# Editing a minibinder against a Rhodococcus DUF3558 protein

The target is a DUF3558 domain-containing protein from an unclassified Rhodococcus. Its site consists of strands bearing aromatic and polar side chains, including an aspartate, along with loops and a short stretch of helix.

Target sequence: MSGTAEPVAMELFDPCTVIPDEAIRAAGADPATKDDSGPLNSDQWRYCTWTSASHFLGVQSTTRTMEEIRRNDTTVNADAVLIDQRTDAMTYQLDIASDRNCVVAFPWARGVITVLIDVKLSVVSENDPCAAAIASATALAPYLPN

Starting binder, a helical design of 69 residues: MLKEFIKELKSLPTNEAKYKYGTKIYRAVRNDELKDKLTKVMARKYGGQEADDKQIKVFIDVLKEEANK

Modelled complex:
Amino acid sequence: MSGTAEPVAMELFDPCTVIPDEAIRAAGADPATKDDSGPLNSDQWRYCTWTSASHFLGVQSTTRTMEEIRRNDTTVNADAVLIDQRTDAMTYQLDIASDRNCVVAFPWARGVITVLIDVKLSVVSENDPCAAAIASATALAPYLPN
Amino acid sequence: MLKEFIKELKSLPTNEAKYKYGTKIYRAVRNDELKDKLTKVMARKYGGQEADDKQIKVFIDVLKEEANK
């Protein structure tokens, strides 16, 4: 006899509601700038953004897998990364902005959580987007699901 | 001119074609505020999602708002 089926795919991690302001400050962004994606949020994808003087910080929850992201046409420079005790994370960049963007992706039971940095055009020559993404992901990792 | 870019984008036959033309517009944007708004719309690709009608519509709406300034 089958027990209760849980529609786990409908309960994505919601970064706008779950990540506390102190974690956002520790990640280098201003909690007062929090903005959600509104009409684009879905059962398959949620996104929240904050900014700082130097970069755009986004946290995304998607039902896609790490492999689906890795194989996406627009994914370039994918590489394994260690974020504290998380051994299955990767960095990657989007081809359209690889001079200023970088993403750390974490797999979890319901998909992937990404920590996205997009360095502001005014300071792109002074900032390494992947170093910033790793630093932000490190600050946020305690609040992200496994 | 941004209005002409919007017209060209809307004329394209598929969401993939619209997305690719949209990346051309995105790369040309020099304003951080507009770039941030467009990044939010394009963020679905960061998560491996395909461009869909909703994403394309929101992208166009952001451009239309900017064109009317």

All structures and outcomes here come from computational prediction of the interface, not from measurement. Each variant edits the template, meaning the best binder so far.

## Variant 1: R44K

Problem: Binder Arg44, in helix 3, rests on target Leu40 and Trp45. Does R44K raise, lower or preserve predicted binding?

Solution: It roughly preserves it, and the template stays. Lys44 keeps the Trp45 contact but loses Leu40, suggesting that another long, positive side chain can serve here.

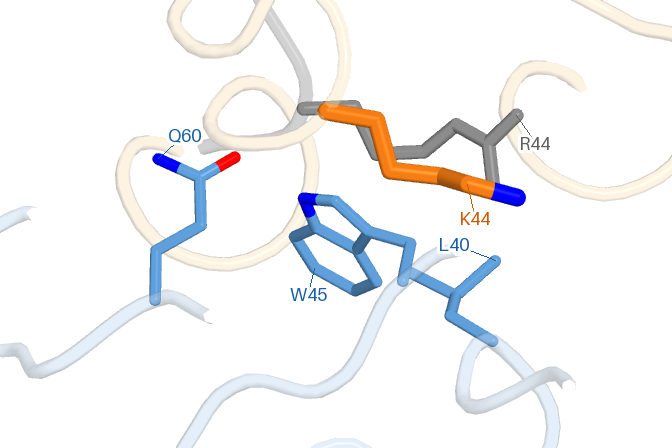
R44K beside target Leu40, Trp45 and Gln60, with the old side chain gray, the new one orange and target residues blue. Dashes in these pictures mark polar contacts in a single prediction; some don't hold up in repeat predictions, and the text doesn't count them.

## Variant 2: Y26F and D36H

Problem: Binder Tyr26 touches target Ile96 and hydrogen-bonds to Asp118, while binder Asp36 meets target Phe56. Is predicted binding increased, decreased or unchanged by Y26F with D36H?

Solution: Increased, and this becomes the template. The binder shifts, Phe26 keeps Ile96, and His36 takes over the bond to Asp118 while contacting target Thr49 and Phe56. Replacing an acid with a hydrogen-bond donor near Asp118 plausibly helps, though neither edit is tested alone.

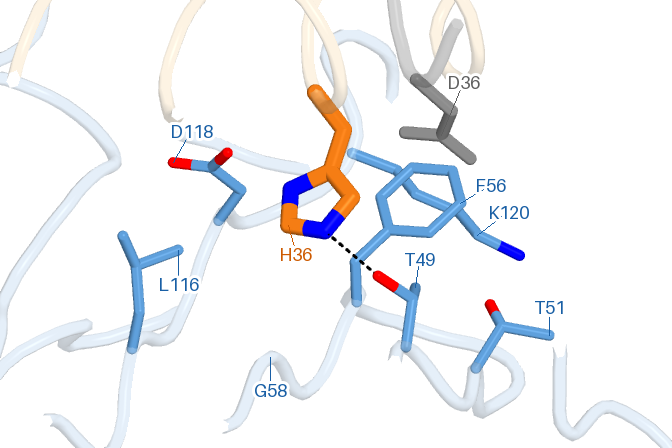
D36H among target Thr49, Phe56, Leu116 and Asp118.

## Variant 3: D61E

Problem: Binder Asp61, in helix 4, lies against target Pro39. Could D61E give a tighter hold?

Solution: No, the predicted hold stays similar, and the template is retained. Glu61 meets the same proline, so its extra length appears to add little.

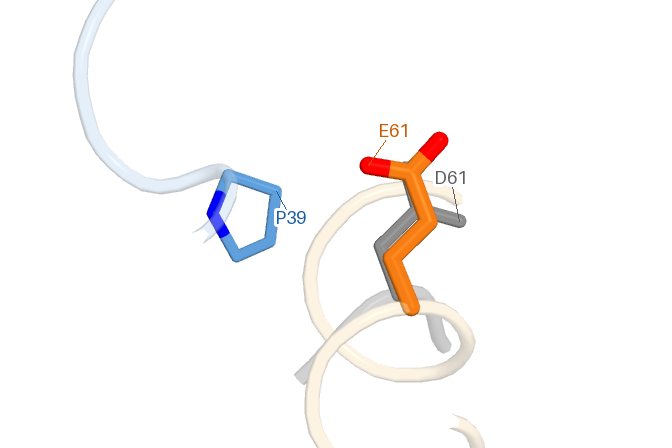
D61E next to target Pro39.

## Variant 4: K40R

Problem: Binder Lys40, in helix 3, contacts target Leu40 and Tyr47 and hydrogen-bonds to Thr49. Is binding better after K40R, or not?

Solution: Better in the prediction, so the edit carries forward. Arg40 keeps Leu40 and Tyr47 but drops the Thr49 bond, and binder His36 gains a hydrogen bond to Tyr47. Arginine's broad, flat tip may cover this patch better.

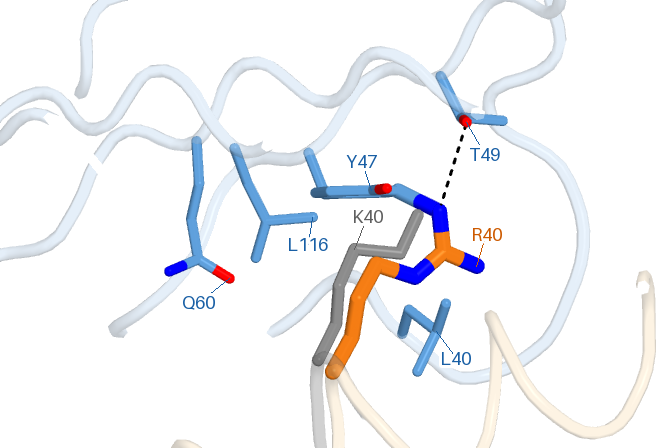
K40R with target Leu40, Tyr47 and Thr49.

## Variant 5: T39R

Problem: Binder Thr39, in helix 3, only grazes target Leu94, Ala97, Arg100 and Asp118. Does T39R leave binding intact?

Solution: No, it impairs predicted binding and is dropped. Arg39 does reach Leu94 and Ala97, and it forms a salt bridge with Asp118. The cost of burying a positive charge near Arg100 may outweigh those gains.

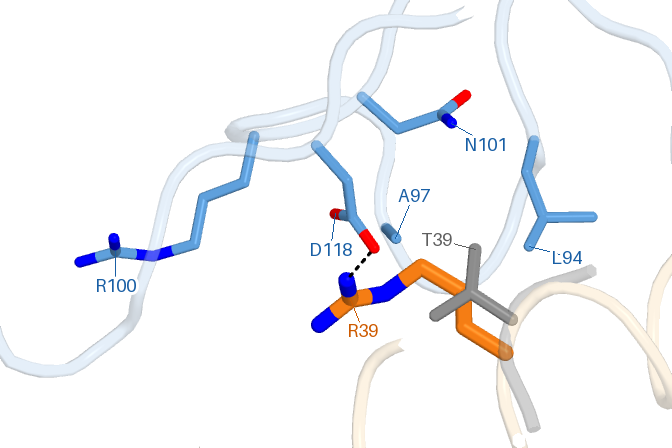
T39R among target Leu94, Ala97, Arg100 and Asp118.

## Variant 6: T39M

Problem: The template still has Thr39, with its faint contacts. Does T39M raise, lower or preserve predicted binding?

Solution: It preserves it, and threonine stays. Met39 fits against target Leu94, Asn101, Leu116 and Asp118, while binder His36 loses a hydrogen bond to target Thr49. Uncharged bulk seems tolerated, with gains and losses perhaps cancelling.

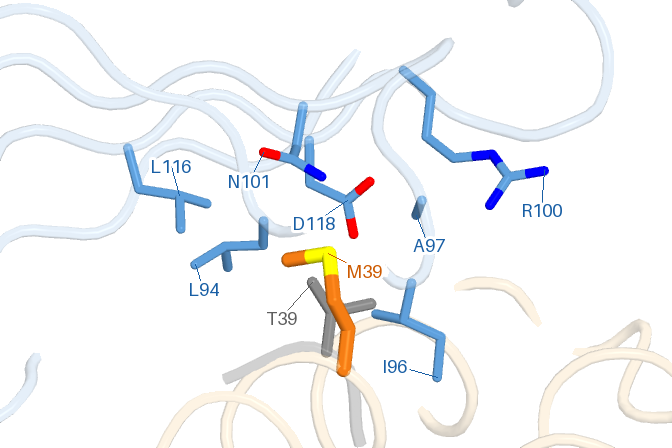
T39M among target Leu94, Asn101, Leu116 and Asp118.

## Variant 7: F26N and R40K

Problem: Binder Phe26, in helix 2, leans on target Ile96, and binder Arg40 on target Leu40 and Tyr47. Do F26N and R40K leave computed binding increased, decreased or unchanged?

Solution: Decreased, so neither is kept. Asn26 trades Ile96 for a hydrogen bond to target Arg100, and Lys40 bonds to target Thr49 again. Lost nonpolar contact may contribute, as may undoing the favorable edit of variant 4.

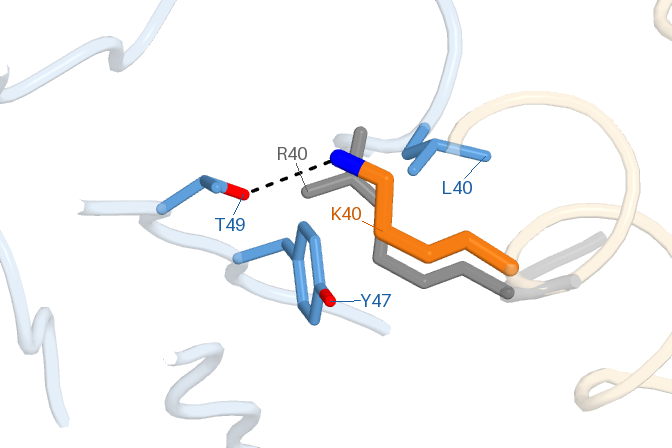
R40K with target Leu40, Tyr47 and Thr49.

## Variant 8: D32L

Problem: Binder Asp32, in helix 3, touches target Phe56 and Lys120 and hydrogen-bonds to the Leu121 backbone. Could D32L tighten the hold?

Solution: No, a far looser hold is predicted, and the template stands. The variant cannot be placed reliably on the target, leaving its contacts unknown. Leucine's side chain cannot hydrogen-bond, so an anchor may be lost.

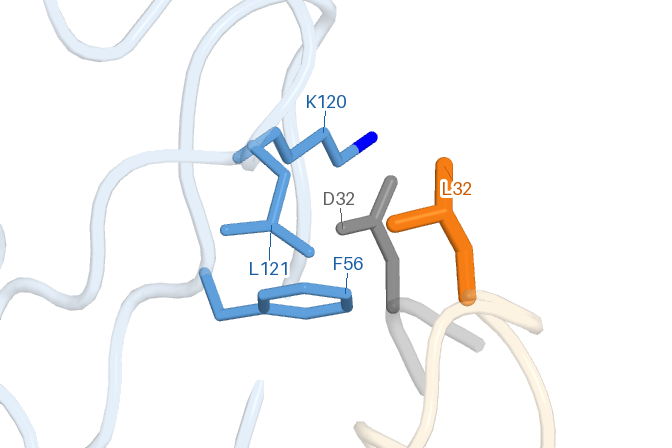
D32L near target Phe56, Lys120 and Leu121.

## Variant 9: K35R and H36K

Problem: Binder Lys35 lies against the like-charged target Arg100. Binder His36 touches target Phe56 and hydrogen-bonds to Tyr47, Thr49 and Asp118. Is binding better after K35R with H36K?

Solution: No, it is predicted to be worse, and both are dropped. The binder shifts, and Arg35 forms a salt bridge with Asp118 while staying near Arg100. Lys36 keeps Phe56 and bonds to target Thr51. These pairings may not repay the loss of histidine's bonds, although the edits' effects cannot be separated.

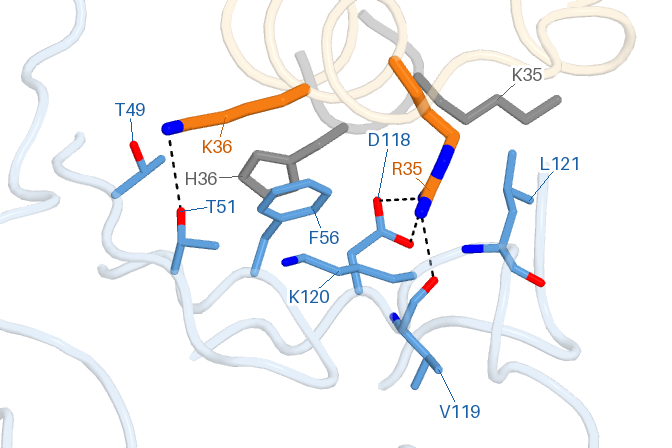
H36K and K35R with target Thr51, Phe56, Asp118 and Leu121.

## Variant 10: M42Q and V58N

Problem: Binder Met42, in helix 3, covers target Ile96, and binder Val58, in helix 4, meets target Pro39. Do M42Q and V58N leave binding intact?

Solution: No, they severely impair predicted binding and are discarded. No trustworthy arrangement of the complex emerges. Both put polar amides opposite nonpolar partners, so either or both could be responsible.

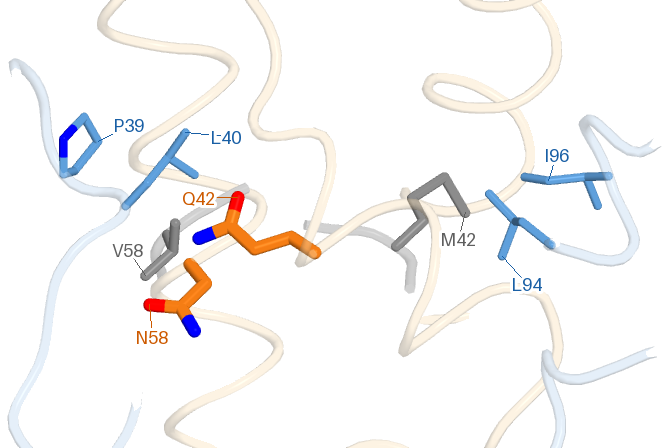
M42Q and V58N laid onto the template's pose, near target Pro39, Leu40, Leu94 and Ile96.

## Variant 11: Q55M

Problem: Binder Gln55, in helix 4, has no lasting contact with the target. Does Q55M raise, lower or preserve modelled binding?

Solution: It raises it, giving a new template. Met55 makes no consistent contact either, so the contacts do not explain the gain.

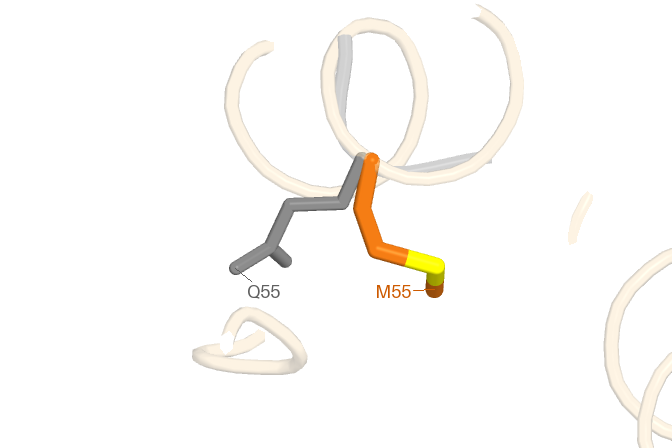
Q55M, with no target residue close enough to draw.

## Variant 12: K45Y

Problem: Binder Lys45, in a loop, hydrogen-bonds through its backbone to target Asn72. Is predicted binding increased, decreased or unchanged by K45Y?

Solution: Greatly decreased, so lysine stays. Tyr45 keeps the backbone bond, but the binder shifts and its His36 loses some contact with target Tyr47 and Asp118. The ring may disturb how the neighboring helix sits.

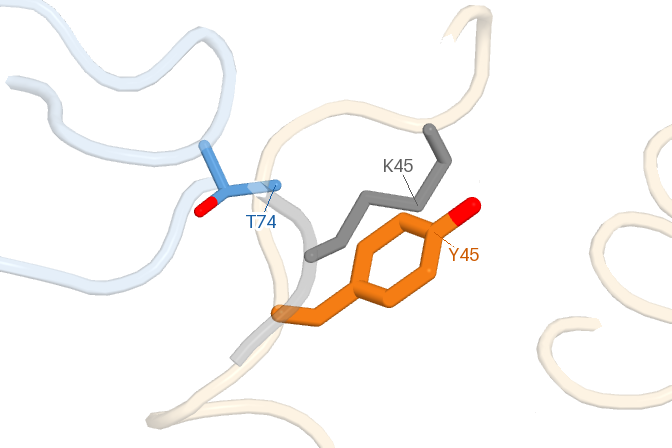
K45Y beside target Thr74.

## Variant 13: R40Y and Y46F

Problem: Binder Arg40 now touches target Leu40, Tyr47 and Leu116 and forms a salt bridge with Asp118. Binder Tyr46, in the loop, nestles among target Trp45, Arg64, Glu68, Ile69 and Asn72. Could R40Y with Y46F give a tighter hold?

Solution: Yes, the predicted hold is tighter, and both enter the template. Tyr40 lies against target Leu40, Tyr47 and Gln60, with the salt bridge gone, and Phe46 keeps the same neighbors. A ring seems to suit position 40 and the hydroxyl at 46 looks dispensable, but neither edit can be credited alone.

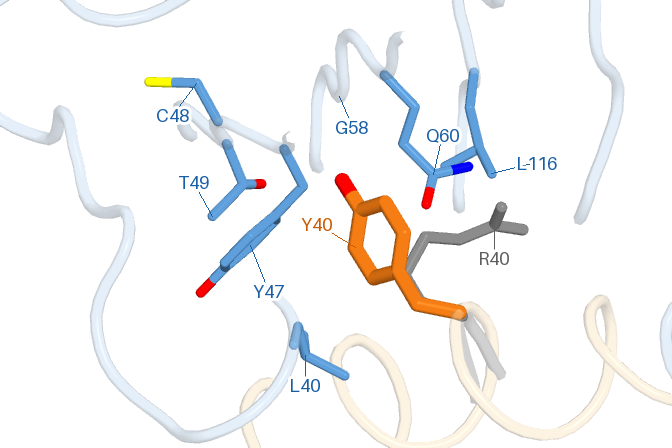
R40Y among target Leu40, Tyr47, Gln60 and Leu116.

## Variant 14: H36F and R44V

Problem: Binder His36 hydrogen-bonds to target Thr49 and Asp118. Binder Arg44 rests on target Leu40 and Trp45, bonding to Gln60 and the Leu40 backbone. Is binding better after H36F with R44V, or not?

Solution: It is computed to be far worse, and the template stays. Phe36 contacts target Thr49, Phe56, Leu116 and Asp118, while Val44 reaches only Gln60. Both positions lose their hydrogen bonds, a likely shared cause.

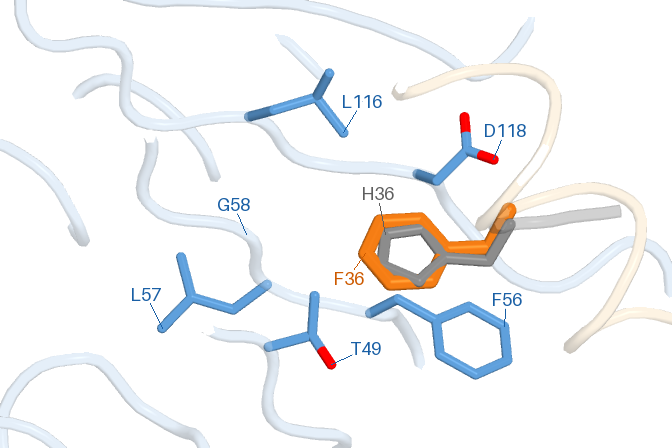
H36F among target Thr49, Phe56, Leu116 and Asp118.

## Variant 15: R27K and R44L

Problem: Binder Arg27, in helix 2, just brushes target Ile96, while binder Arg44 engages target Leu40, Trp45 and Gln60. Do R27K and R44L leave binding intact?

Solution: No, predicted binding falls sharply, and neither is kept. The binder shifts, Lys27 finds no stable partner, and Leu44 retains only Trp45. Losing the hydrogen bonds at 44 is a plausible cause, as in variant 14, though neither variant isolates it.

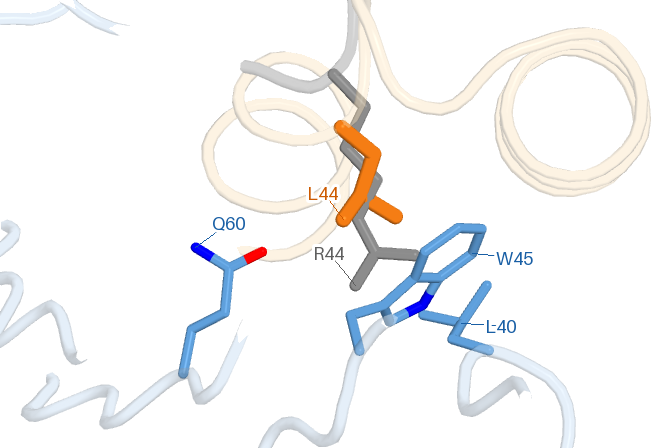
R44L beside target Leu40, Trp45 and Gln60.

## Variant 16: Y19R and K35Q

Problem: Binder Tyr19, in helix 2, skims target Thr74 and Asp95, and binder Lys35 lies against target Arg100 and Leu121. Do Y19R and K35Q raise, lower or preserve expected binding?

Solution: They lower it greatly and are dropped. Arg19 has no regular contact. Gln35 hydrogen-bonds to Arg100 but leaves Leu121, and binder Thr39 loses its bond to target Asp118. Such losses may outweigh the relief of charge repulsion, though either edit could be at fault.

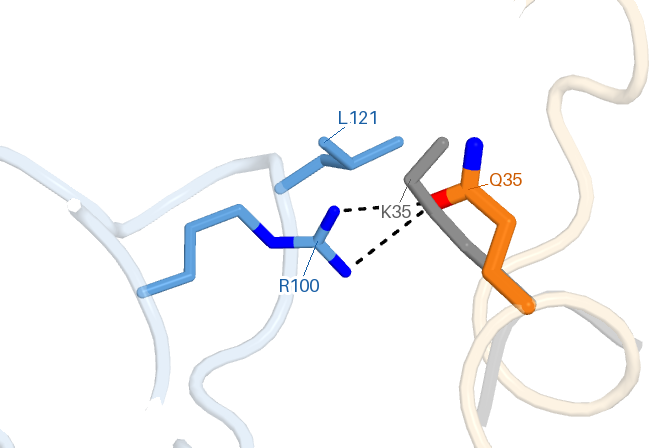
K35Q with target Arg100 and Leu121.

## Variant 17: Y40D

Problem: Binder Tyr40 covers target Leu40, Tyr47 and Gln60. Is modelled binding increased, decreased or unchanged by Y40D?

Solution: Greatly decreased, so tyrosine remains. Asp40 loses the ring's contacts and brings a negative charge close to target Asp118. Lost packing and repulsion probably both count.

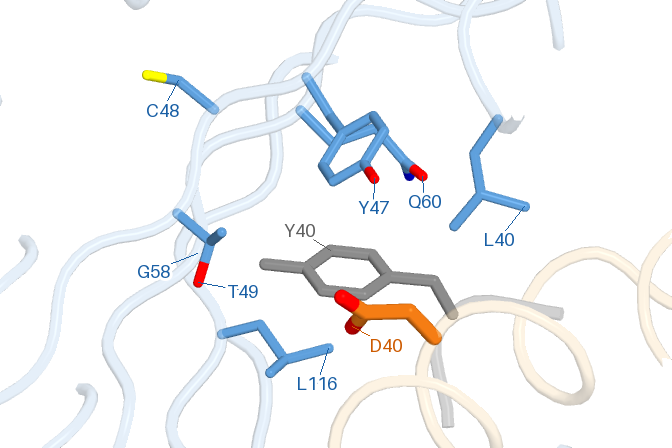
Y40D among target Leu40, Tyr47 and Gln60.

## Variant 18: H36L

Problem: Binder His36 touches target Phe56 and hydrogen-bonds to Thr49 and Asp118. Could H36L tighten the hold?

Solution: No, the predicted hold is looser, and histidine stays. Leu36 touches the same residues without bonding to them. This single edit suggests that histidine's polar ring offers more than bulk.

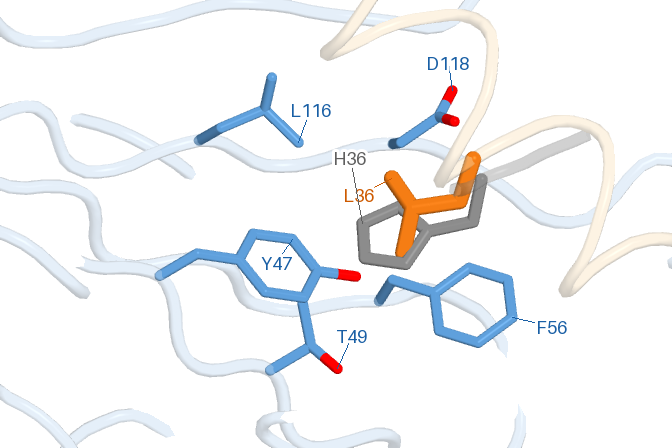
H36L among target Thr49, Phe56 and Asp118.

## The best design

Variant 13 is the best overall, with a confidently modelled interface and far better predicted binding than the start. It carries Y26F, D36H, K40Y, Y46F and Q55M.

Final sequence: MLKEFIKELKSLPTNEAKYKYGTKIFRAVRNDELKHKLTYVMARKFGGQEADDKMIKVFIDVLKEEANK

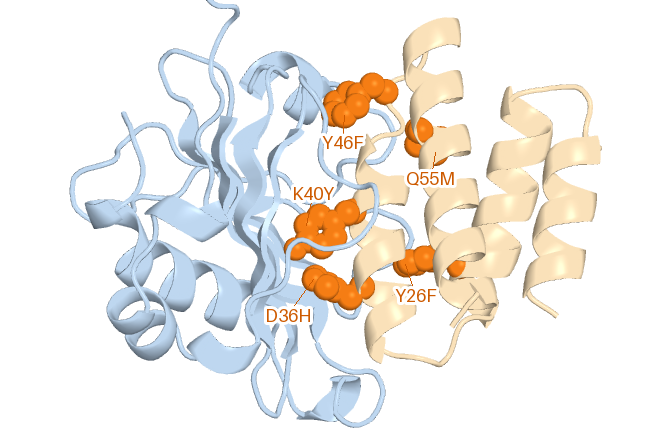
The whole final complex, with the target pale blue, the binder pale orange and side chains that differ from the start as orange spheres.

## What this target wants

The predictions favor an interface carried by binder helix 3. Position 36 does best with histidine, which hydrogen-bonds to target Thr49 and Asp118. Position 40 suits a broad side chain, such as tyrosine, over target Leu40 and Tyr47. Position 44 appears to want a long, positive hydrogen-bond donor beside target Trp45, and position 32 an aspartate that reaches the backbone of target Leu121.

Around this helix, the favored design has nonpolar contacts: binder Phe26 and Met42 on target Ile96, binder Phe46 by target Trp45 and Ile69, and binder Val58 on target Pro39. It keeps its own Lys35 and Lys45, and its Met55 helps for reasons the contacts do not reveal.

The predictions argue against giving the binder aspartate at 40, leucine at 32 or 36, arginine at 39 or tyrosine at 45. Less certainly, paired edits warn against nonpolar residues at 44 and amides at 26, 42 or 58. A new salt bridge to target Asp118 is no guarantee of better predicted binding.